# Antibody mutations against a Bacillota cupin

The target was a cupin from a Bacillota bacterium, possibly one domain of a longer protein.

Target sequence: MKKFPEFIRNEKNRVPDAPEGMEGFVFDGADGSQVVLWENSSGGSVGLHSHDYWEYCYVLDGVYEGIVDGKPVTLGPGDECVIPPGVPHEGKHSANYRALDIFGGQRVKR

Starting antibody Fv: VH: EVKLLESGPGLVQPSQTLSLTCTVSGFSLTEFPVSWVRQPPGKGLEWIAAIYVTGEKEYNSALKSRLSINRDTSKSQVFLKMNSLQTEDTAIYFCTRRGGEDESPYWGPGTMVTVSS VL: DIQMTQSPPSLSASLGDKVTITCQASQDIYIFLAWYQQKPGKAPRQLIRYDDELVLGTPSRFSGSGSGRDFSFSISNVASEDIASYYCLQEGEPQTFGAGTKLEIK

Predicted starting complex, target first:
């Protein structure tokens, strides 16, 4: 599995208590936004949820299969998805999965 | 507690317009999409329409020209209209909501609509 | 629209049997396939989502498998409470149910 460069994989930026099958590295924006870089060797899932800020997802490796506002979304490498505030979403990621998430708010508390 | 309850006219005549209401409680229409599914007596399930959290709408393609779905989020109501009714539109009409994490989808008890002269 | 071909239209089984129902999609639907049970006079109940994931409360004797276009639903150790009609649902845009399978106990 391809890994992010070492400067991204800084232990101080590791997402604490990441969902099963996920490993992430978080970077805080000065405006209260967050970027999370996901790196997962095994498949996993994130249950149905929503949040009051925007989410942008970009897949680097693997496949994401989810439901956004009740509609299926399949993302392979190079695909993107935008989730408006309040929109319910859930999904599964494949093994050997890498993705970038940008949140318009604080998705990860640390 | 999440509940959905359908209401409608029961008996209607061919060529008339069907108006159904799904009243929801225990969640907001700004949190979950709501769908309509029908079932003619003794026959299978047929998905017919949905209205999404964003307000986007989707219809069964074979019925689309006769269907209109709308909602009033402040009243917790979803409305389904079907024009030009025929006897083949006789069915139980259900409204339903997708389940959350570790939840089954929620279904109303359904409302019977009979299209007959 | 995506067509769902469900087979067989009916099944007759003895208690304790294993039964299998199939659905074939007219195009790739990835994992976006659910299985529903409907008992006479009742609203449908989802047993399985995402192809093979049991919904909370679904007995472990139910299972789903498949991917892409070809999907299977199985009941091991069929019990009298399993008398029902079963439907697959593909969750694309628009959604489509299979025609259904009526299970009877002989």
């Amino acid at each position: 599995m391809k890994k992010f460069p070492e400067f991204i994989r800084n232990e101080k930026n590791r997402v604490p208590d990441a969902p099963e099958g996920m490993e992430g590295f978080v970077f805080d924006g000065a405006d209260g936004s967050q970027v999370v870089l996901w790196e997962n060797s095994s498949g996993g899932s994130v249950g149905l949820h929503s949040h009051d800020y925007w989410e942008y997802c970009y897949v680097l490796d693997g496949v994401y299969e989810g439901i956004v506002d009740g509609k299926p979304v399949t993302l392979g490498p190079g695909d993107e998805c935008v989730i408006p505030p309040g929109v319910p979403h859930e999904g599964k990621h494949s093994a050997n999965y890498r993705a970038l998430d940008i949140f318009g708010g604080q998705r990860v508390k640390r | 507690e999440v509940k959905l309850l359908e209401s409608g006219p029961g008996l209607v005549q061919p060529s008339q317009t069907l108006s159904l209401t799904c009243t929801v409680s225990g969640f907001s229409l700004t949190e979950f999409p709501v769908s309509w599914v029908r079932q003619p007596p003794g026959k299978g399930l047929e998905w017919i329409a949905a209205i999404y959290v964003t307000g986007e709408k989707e219809y069964n393609s074979a019925l689309k020209s006769r269907l209109s779905i709308n909602r009033d989020t402040s009243k917790s109501q979803v409305f389904l209209k079907m024009n030009s009714l025929q006897t083949e539109d006789t069915a139980i009409y259900f409204c339903t909501r997708r389940g959350g994490e570790d939840e089954s989808p929620y279904w109303g008890p359904g409302t019977m609509v009979t299209v007959s002269s | 629209d995506i067509q769902m071909t469900q087979s067989p239209p009916s099944l007759s089984a003895s208690l304790g049997d294993k039964v299998t129902i199939t659905c074939q999609a007219s195009q790739d639907i990835y994992i976006f396939l659910a299985w529903y049970q409907q008992k006479p006079g009742k609203a449908p109940r989802q047993l399985i989502r995402y192809d093979d994931e049991l919904v909370l409360g679904t007995p472990s004797r139910f299972s789903g498998s498949g991917s892409g276009r070809d999907f299977s639903f199985s009941i091991s150790n069929v019990a009298s409470e399993d008398i029902a009609s079963y439907y697959c649902l593909q969750e694309g845009e628009p959604q489509t149910f299979g025609a259904g399978t009526k299970l009877e106990i002989k």

The site centred on the target's strand residues Glu65, Gly66, Ile67, Lys71, Pro72, Thr74, Glu90 and Lys92, with loop residues including Leu48, Asp69, Gly70 and Pro88. It thus mixed hydrophobic patches with charges of both signs.

All structures and outcomes came from computational prediction, and none was measured. Each variant was compared with the baseline, the best design up to that point. Antibody numbering is sequential within each chain.

## Light-chain p.Tyr30Glu/p.Phe32Leu/p.Gly92Ser

Light-chain Tyr30 rested on target Thr74, Phe32 covered target Glu65, Gly66, Ile67 and Pro72, and Gly92 grazed target Pro72. The variant ranked far worse, with no reliable placement on the target. Lost aromatic surface was a plausible cause, although the mutations could not be separated.

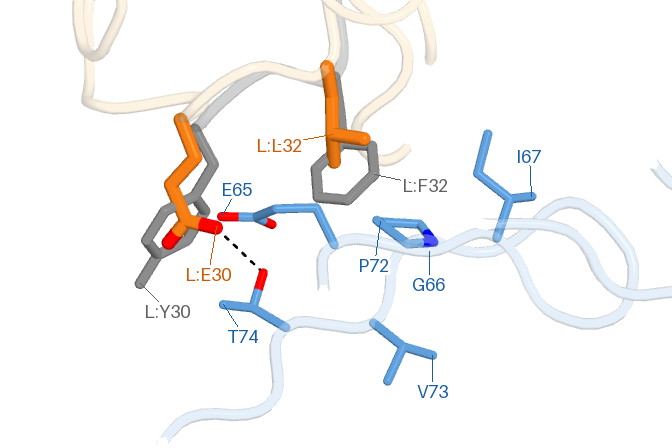
Light-chain p.Tyr30Glu/p.Phe32Leu near target Glu65, Ile67, Pro72 and Thr74, with old side chains gray, new ones orange and target residues blue. The close-ups each come from a single predicted structure, whose polar contacts are dashed; the description keeps to bonds found in a majority of the models.

## Heavy-chain p.Glu56Asn and light-chain p.Ile31Met

Heavy-chain Glu56 formed a salt bridge with target Lys71, and light-chain Ile31 touched target Glu65. Predicted binding was greatly reduced, and the complex became uncertain. Neutral asparagine cannot keep a salt bridge, but the more flexible methionine may also have contributed.

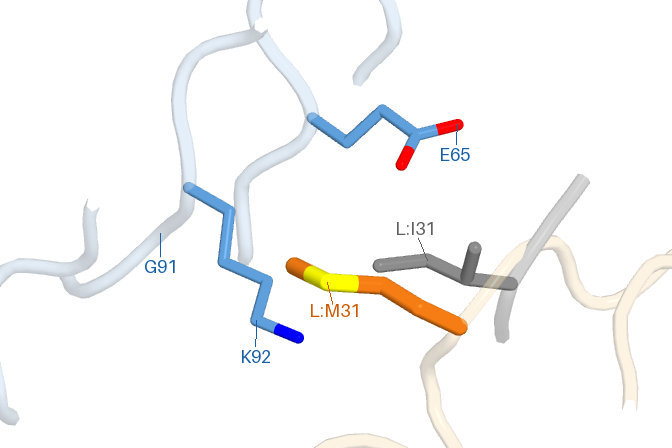
Light-chain p.Ile31Met near target Glu65, Gly91 and Lys92.

## Heavy-chain p.Gly100Val and light-chain p.Tyr50Val

Heavy-chain Gly100 brushed target Leu48. Light-chain Tyr50 lay against target Ile67, Glu90 and Lys92, hydrogen-bonding to Glu90. This pair scored far below the baseline and gave no dependable pose. Valine may have restricted the heavy-chain loop, fallen short of the target from light-chain position 50, or both.

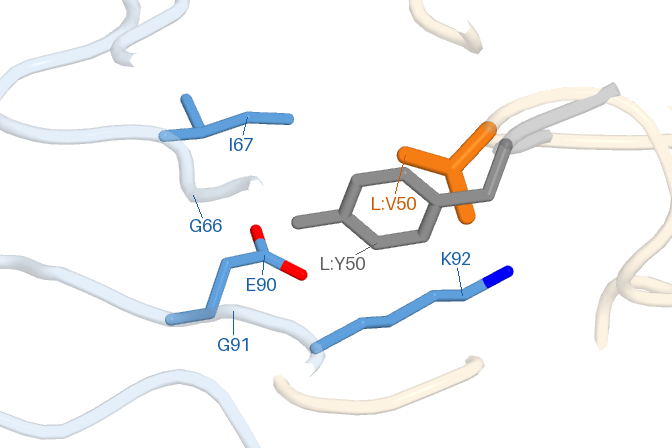
Light-chain p.Tyr50Val near target Ile67, Glu90 and Lys92.

## Heavy-chain p.Glu101Ser and light-chain p.Glu91Leu

Heavy-chain Glu101 touched target Gly47, while light-chain Glu91 skimmed target Gly70 and Pro72. The variant ranked better, and both mutations were carried forward.

Heavy-chain Ser101 hydrogen-bonded to the backbone of target Leu48, and heavy-chain Arg98 shifted from target Ile67 to Leu48. Light-chain Leu91 lightly met target Ile67, Gly70 and Pro72. The new bond could have helped, as could removing a charge beside nonpolar surface.

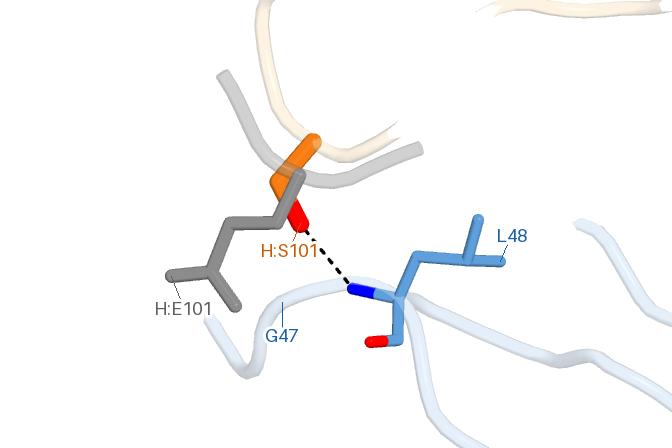
Heavy-chain p.Glu101Ser beside target Gly47 and Leu48.

## Light-chain p.Phe32Leu

Light-chain Phe32 spanned target Glu65, Gly66, Ile67 and Pro72. Changing it alone greatly reduced predicted binding and left no trustworthy complex. Leucine is also hydrophobic, so the ring's shape probably mattered: glycine has no side chain, leaving a flat strand surface that suits an aromatic face.

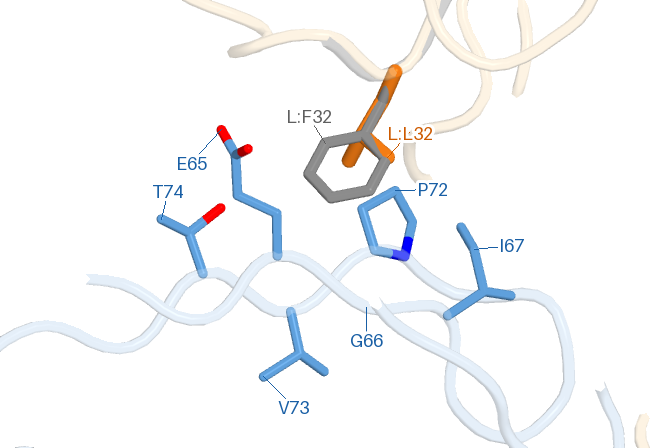
Light-chain p.Phe32Leu, overlaid on the baseline pose, near target Glu65, Gly66, Ile67 and Pro72.

## Heavy-chain p.Pro33Met/p.Gly99Val and light-chain p.Phe32Asn

Heavy-chain Pro33 grazed target Asp69 and Pro88, and heavy-chain Gly99 grazed target Leu48. Light-chain Phe32 covered the strand patch around target Gly66. The combination ranked far worse and could not be placed reliably. Losing the ring again might have sufficed, so little was learned about the heavy-chain mutations.

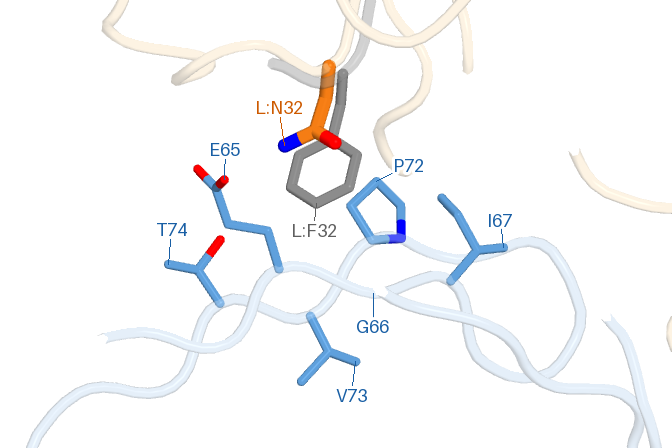
Light-chain p.Phe32Asn, superimposed on the baseline pose, near target Glu65, Gly66, Ile67 and Pro72.

## Light-chain p.Tyr50Leu

Light-chain Tyr50 now touched target Ile67 and Glu90, still hydrogen-bonding to the latter. Predicted binding improved, and this variant became the baseline.

Leu50 kept only the contact with target Ile67. The hydrogen bond was therefore dispensable, and hydrophobic contact with enough reach seemed to be what this position needed. The contacts alone did not explain the gain.

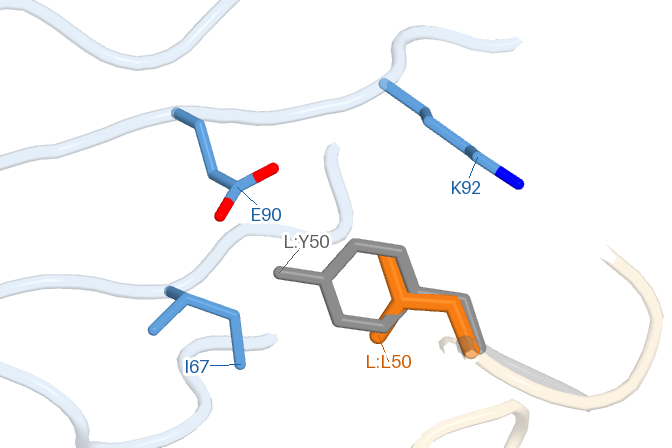
Light-chain p.Tyr50Leu near target Ile67, Glu90 and Lys92.

## Heavy-chain p.Tyr52Val and light-chain p.Tyr30Phe

Heavy-chain Tyr52 lay across target Asp69 and Lys71, and light-chain Tyr30 met target Thr74. The variant scored far below the baseline.

Heavy-chain Val52 reached Asp69 but not Lys71, and light-chain Phe30 only brushed target Glu65 and Thr74. Heavy-chain Ser101 also lost its hydrogen bond. Thinner contact at either mutated position may have outweighed the hydrogen bonds gained elsewhere.

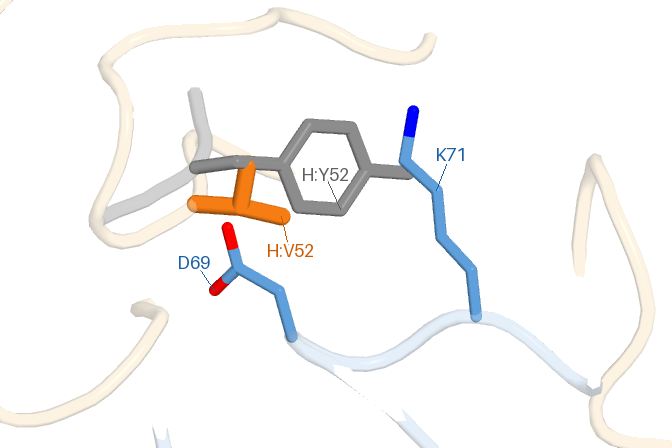
Heavy-chain p.Tyr52Val beside target Asp69 and Lys71.

## Heavy-chain p.Ser101Leu

Heavy-chain Ser101 hydrogen-bonded to the backbone of target Leu48. With leucine there, the design ranked far worse and had no convincing pose. The original glutamate had permitted a complex, so the likely problem was leucine's nonpolar, branched side chain beside exposed backbone, more than its length.

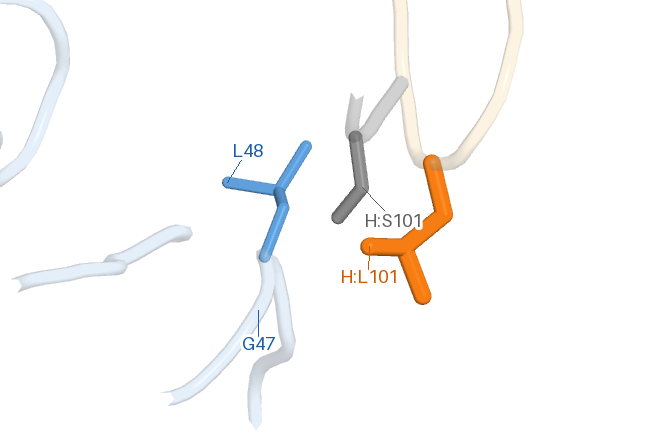
Heavy-chain p.Ser101Leu, overlaid on the baseline pose, beside target Gly47 and Leu48.

## Heavy-chain p.Tyr52Glu and light-chain p.Tyr30His/p.Leu91Met

Heavy-chain Tyr52 contacted target Asp69 and Lys71. Light-chain Tyr30 touched target Thr74, and Leu91 skimmed target Ile67, Gly70 and Pro72. Predicted binding fell sharply.

Light-chain His30 kept Thr74 and Met91 settled against Ile67. However, heavy-chain Glu52 and Glu56 both sat near the negative target Asp69, and heavy-chain Val53 lost its hold on that residue. Charge repulsion was a likely cause, though it was not isolated.

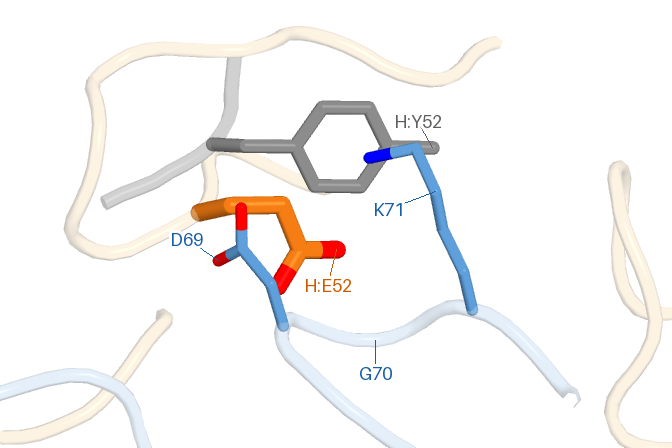
Heavy-chain p.Tyr52Glu near target Asp69, Gly70 and Lys71.

## Heavy-chain p.Glu56Asp

Heavy-chain Glu56 paired with target Lys71. Predicted binding was essentially unchanged, and the baseline kept glutamate. Asp56 preserved the salt bridge, suggesting that charge mattered more than length, perhaps because a flexible lysine can adjust to a shorter partner.

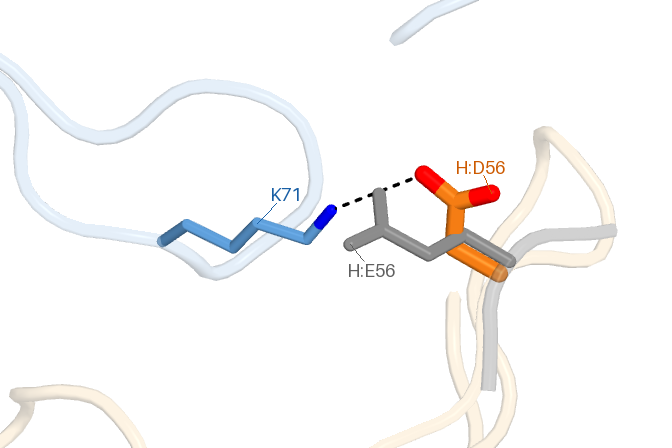
Heavy-chain p.Glu56Asp beside target Lys71.

## Heavy-chain p.Pro33Tyr and light-chain p.Tyr30Arg/p.Glu93Pro

Heavy-chain Pro33 lightly met target Asp69, Gly70 and Pro88. Light-chain Tyr30 touched target Thr74, and Glu93 touched target Lys71. The variant scored above the baseline, and all three mutations were kept.

Light-chain Arg30 retained Thr74 and added a salt bridge with target Glu65. Light-chain Pro93 stayed against Lys71, while light-chain Leu91 closed onto target Pro72. Heavy-chain Tyr33 made firmer contact with Asp69 and Gly70. The new charge pair was an attractive explanation, but no single mutation could take the credit.

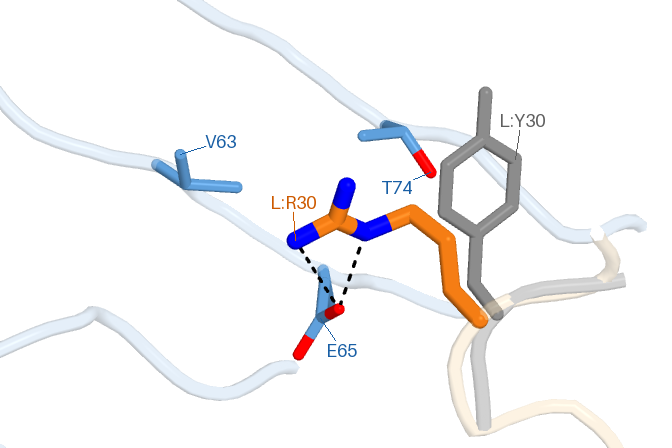
Light-chain p.Tyr30Arg near target Val63, Glu65 and Thr74.

## Heavy-chain p.Tyr52Trp/p.Val53Ser and light-chain p.Ile31Asn

Heavy-chain Tyr52 contacted target Asp69 and Lys71. Heavy-chain Val53 touched target Asp69 and Pro88, with its backbone hydrogen-bonded to Asp69. Light-chain Ile31 met target Glu65. These mutations ranked far worse and left the docking uncertain. Tryptophan may have crowded the loop, or the polar replacements may have removed useful packing.

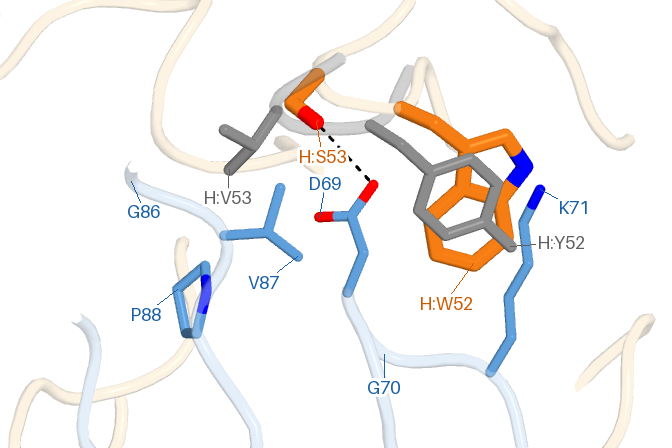
Heavy-chain p.Tyr52Trp/p.Val53Ser near target Asp69, Lys71, Val87 and Pro88.

## Heavy-chain p.Ser104Leu

Heavy-chain Ser104 had no consistent contact with the target. The variant scored below the baseline. Leu104 made no lasting contact either, but heavy-chain Phe32 and Arg98 both left target Leu48 while contacts around target Asp69 rearranged. This suggested an indirect effect on loop shape.

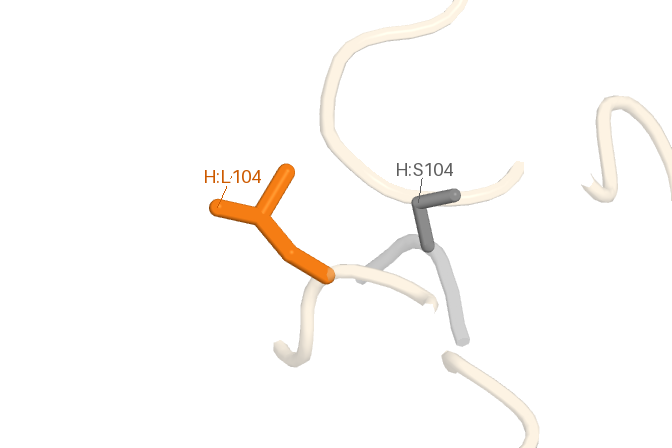
Heavy-chain p.Ser104Leu, with the previous antibody overlaid on the new pose and no target residue near enough to draw.

## Heavy-chain p.Tyr33Pro and light-chain p.Leu50Tyr

Heavy-chain Tyr33 lay against target Asp69 and Gly70, and light-chain Leu50 against target Ile67. Restoring the starting residues left predicted binding about level, and the baseline stood.

Heavy-chain Pro33 made only glancing contact, while light-chain Tyr50 regained target Glu90, including the hydrogen bond, and Lys92. Either both positions were tolerant here or the effects cancelled. Matching the baseline without Tyr33 or Leu50 suggested that light-chain Arg30 and Pro93, taken together, were useful.

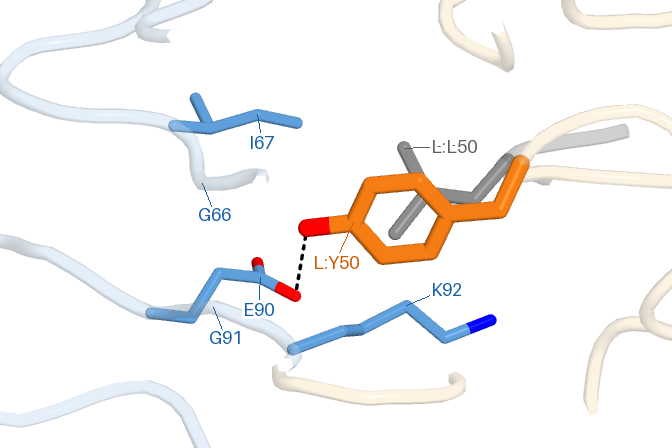
Light-chain p.Leu50Tyr near target Ile67, Glu90 and Lys92.

## Heavy-chain p.Thr54Phe

The backbone of heavy-chain Thr54 hydrogen-bonded to target Asp69. Predicted binding was reduced. Phe54 found target Pro84 and Val87 but gave up that bond, and heavy-chain Phe32 and Ser101 lost their links to target Leu48. The large ring probably shifted the antibody, costing more than its new packing returned.

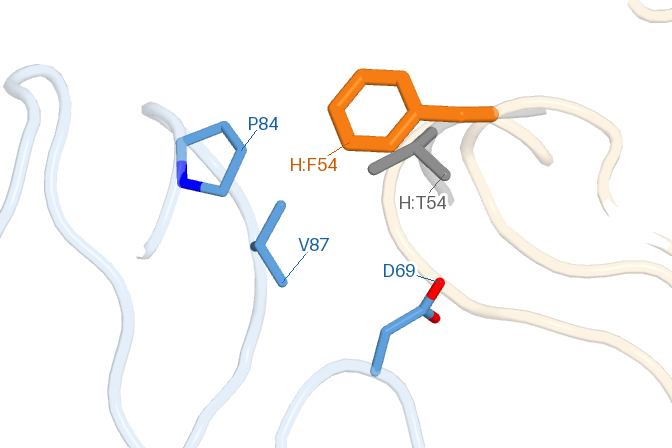
Heavy-chain p.Thr54Phe near target Asp69, Pro84 and Val87.

## Heavy-chain p.Gly99Leu and light-chain p.Phe32Trp

Heavy-chain Gly99 brushed target Leu48, and light-chain Phe32 covered target Glu65, Gly66, Ile67 and Pro72. The pair ranked worse.

Light-chain Trp32 kept that patch, consistent with a preference for aromatic rings. Heavy-chain Leu99 made no stable contact, heavy-chain Ser101 lost its hydrogen bond, and heavy-chain Glu103 approached the like-charged target Glu90. Distortion of this heavy-chain loop seemed plausible, though the larger tryptophan could have contributed.

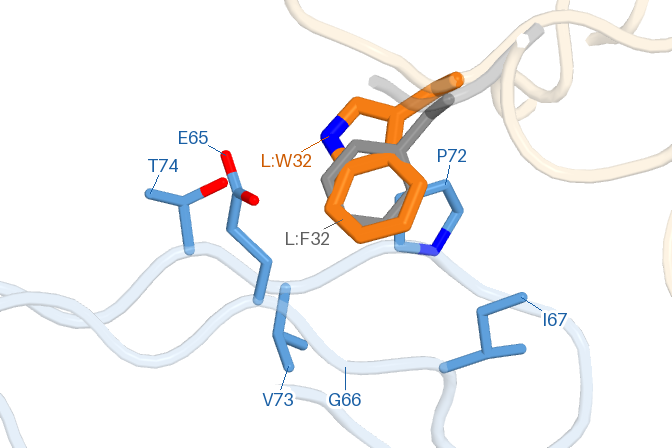
Light-chain p.Phe32Trp near target Glu65, Gly66, Ile67 and Pro72.

## Heavy-chain p.Val53Ser and light-chain p.Ile31Lys

Heavy-chain Val53 touched target Asp69 and Pro88 and made a backbone hydrogen bond to Asp69. Light-chain Ile31 rested on target Glu65. The variant scored far below the baseline.

Heavy-chain Ser53 kept the backbone bond and added a side-chain bond to Asp69, but lost valine's packing, and heavy-chain Thr54 lost its own bond. Light-chain Lys31 formed no steady contact, despite the nearby negative Glu65. The added polarity apparently did not repay the lost packing at one or both positions.

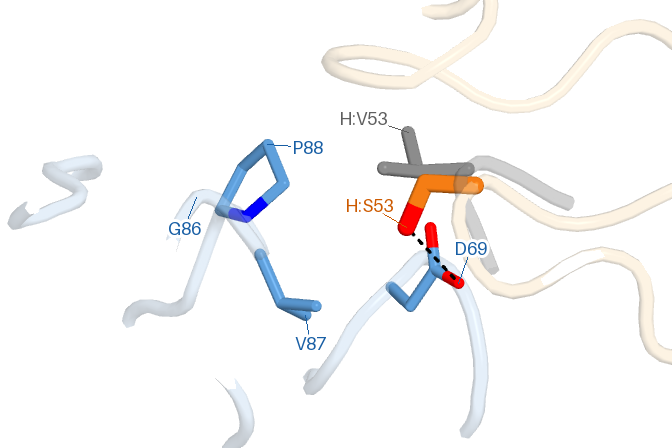
Heavy-chain p.Val53Ser near target Asp69, Val87 and Pro88.

## The resulting design

The best design carried heavy-chain p.Pro33Tyr/p.Glu101Ser and light-chain p.Tyr30Arg/p.Tyr50Leu/p.Glu91Leu/p.Glu93Pro. It ranked far better than the starting antibody, with a confidently predicted interface.

Final sequence: VH: EVKLLESGPGLVQPSQTLSLTCTVSGFSLTEFYVSWVRQPPGKGLEWIAAIYVTGEKEYNSALKSRLSINRDTSKSQVFLKMNSLQTEDTAIYFCTRRGGSDESPYWGPGTMVTVSS VL: DIQMTQSPPSLSASLGDKVTITCQASQDIRIFLAWYQQKPGKAPRQLIRLDDELVLGTPSRFSGSGSGRDFSFSISNVASEDIASYYCLQLGPPQTFGAGTKLEIK

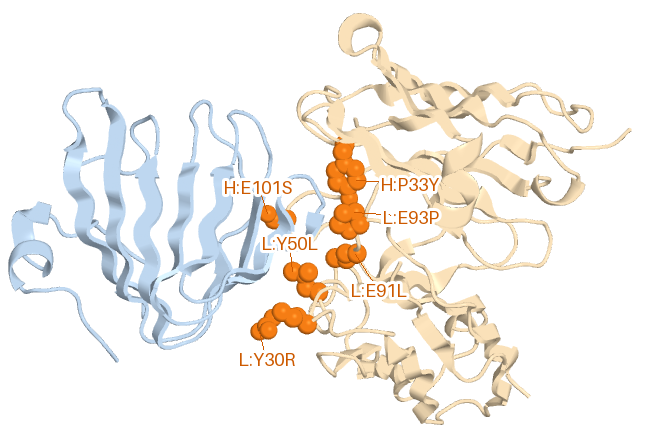
The whole final complex, with the target pale blue, the antibody pale orange and side chains that differ from the start as orange spheres.

## What this target wanted from a binder

The predictions favored an aromatic ring at light-chain 32 over target Gly66, Ile67 and Pro72, with leucine or tyrosine at light-chain 50 against Ile67. They also favored a small polar residue at heavy-chain 101, bonded to the backbone of target Leu48. Around target Asp69, the best design kept heavy-chain Tyr52 and backbone hydrogen bonds from Val53 and Thr54. Heavy-chain Tyr52, Val53 and light-chain Ile31 were only changed in combinations, so their individual importance remained uncertain.

Complementary charges completed the modelled interface. Either acidic residue at heavy-chain 56 paired with target Lys71. Light-chain Arg30 paired with target Glu65, light-chain Arg49 and heavy-chain Arg98 with target Glu90, and light-chain Glu53 with target Lys92.

The predictions disfavored removing the ring at light-chain 32 and placing bulky hydrophobic residues at heavy-chain 54, 101 or 104. With less certainty, they also argued against crowding acidic residues near target Asp69, replacing the heavy-chain glycines at 99 and 100, and trading snug packing for polar side chains.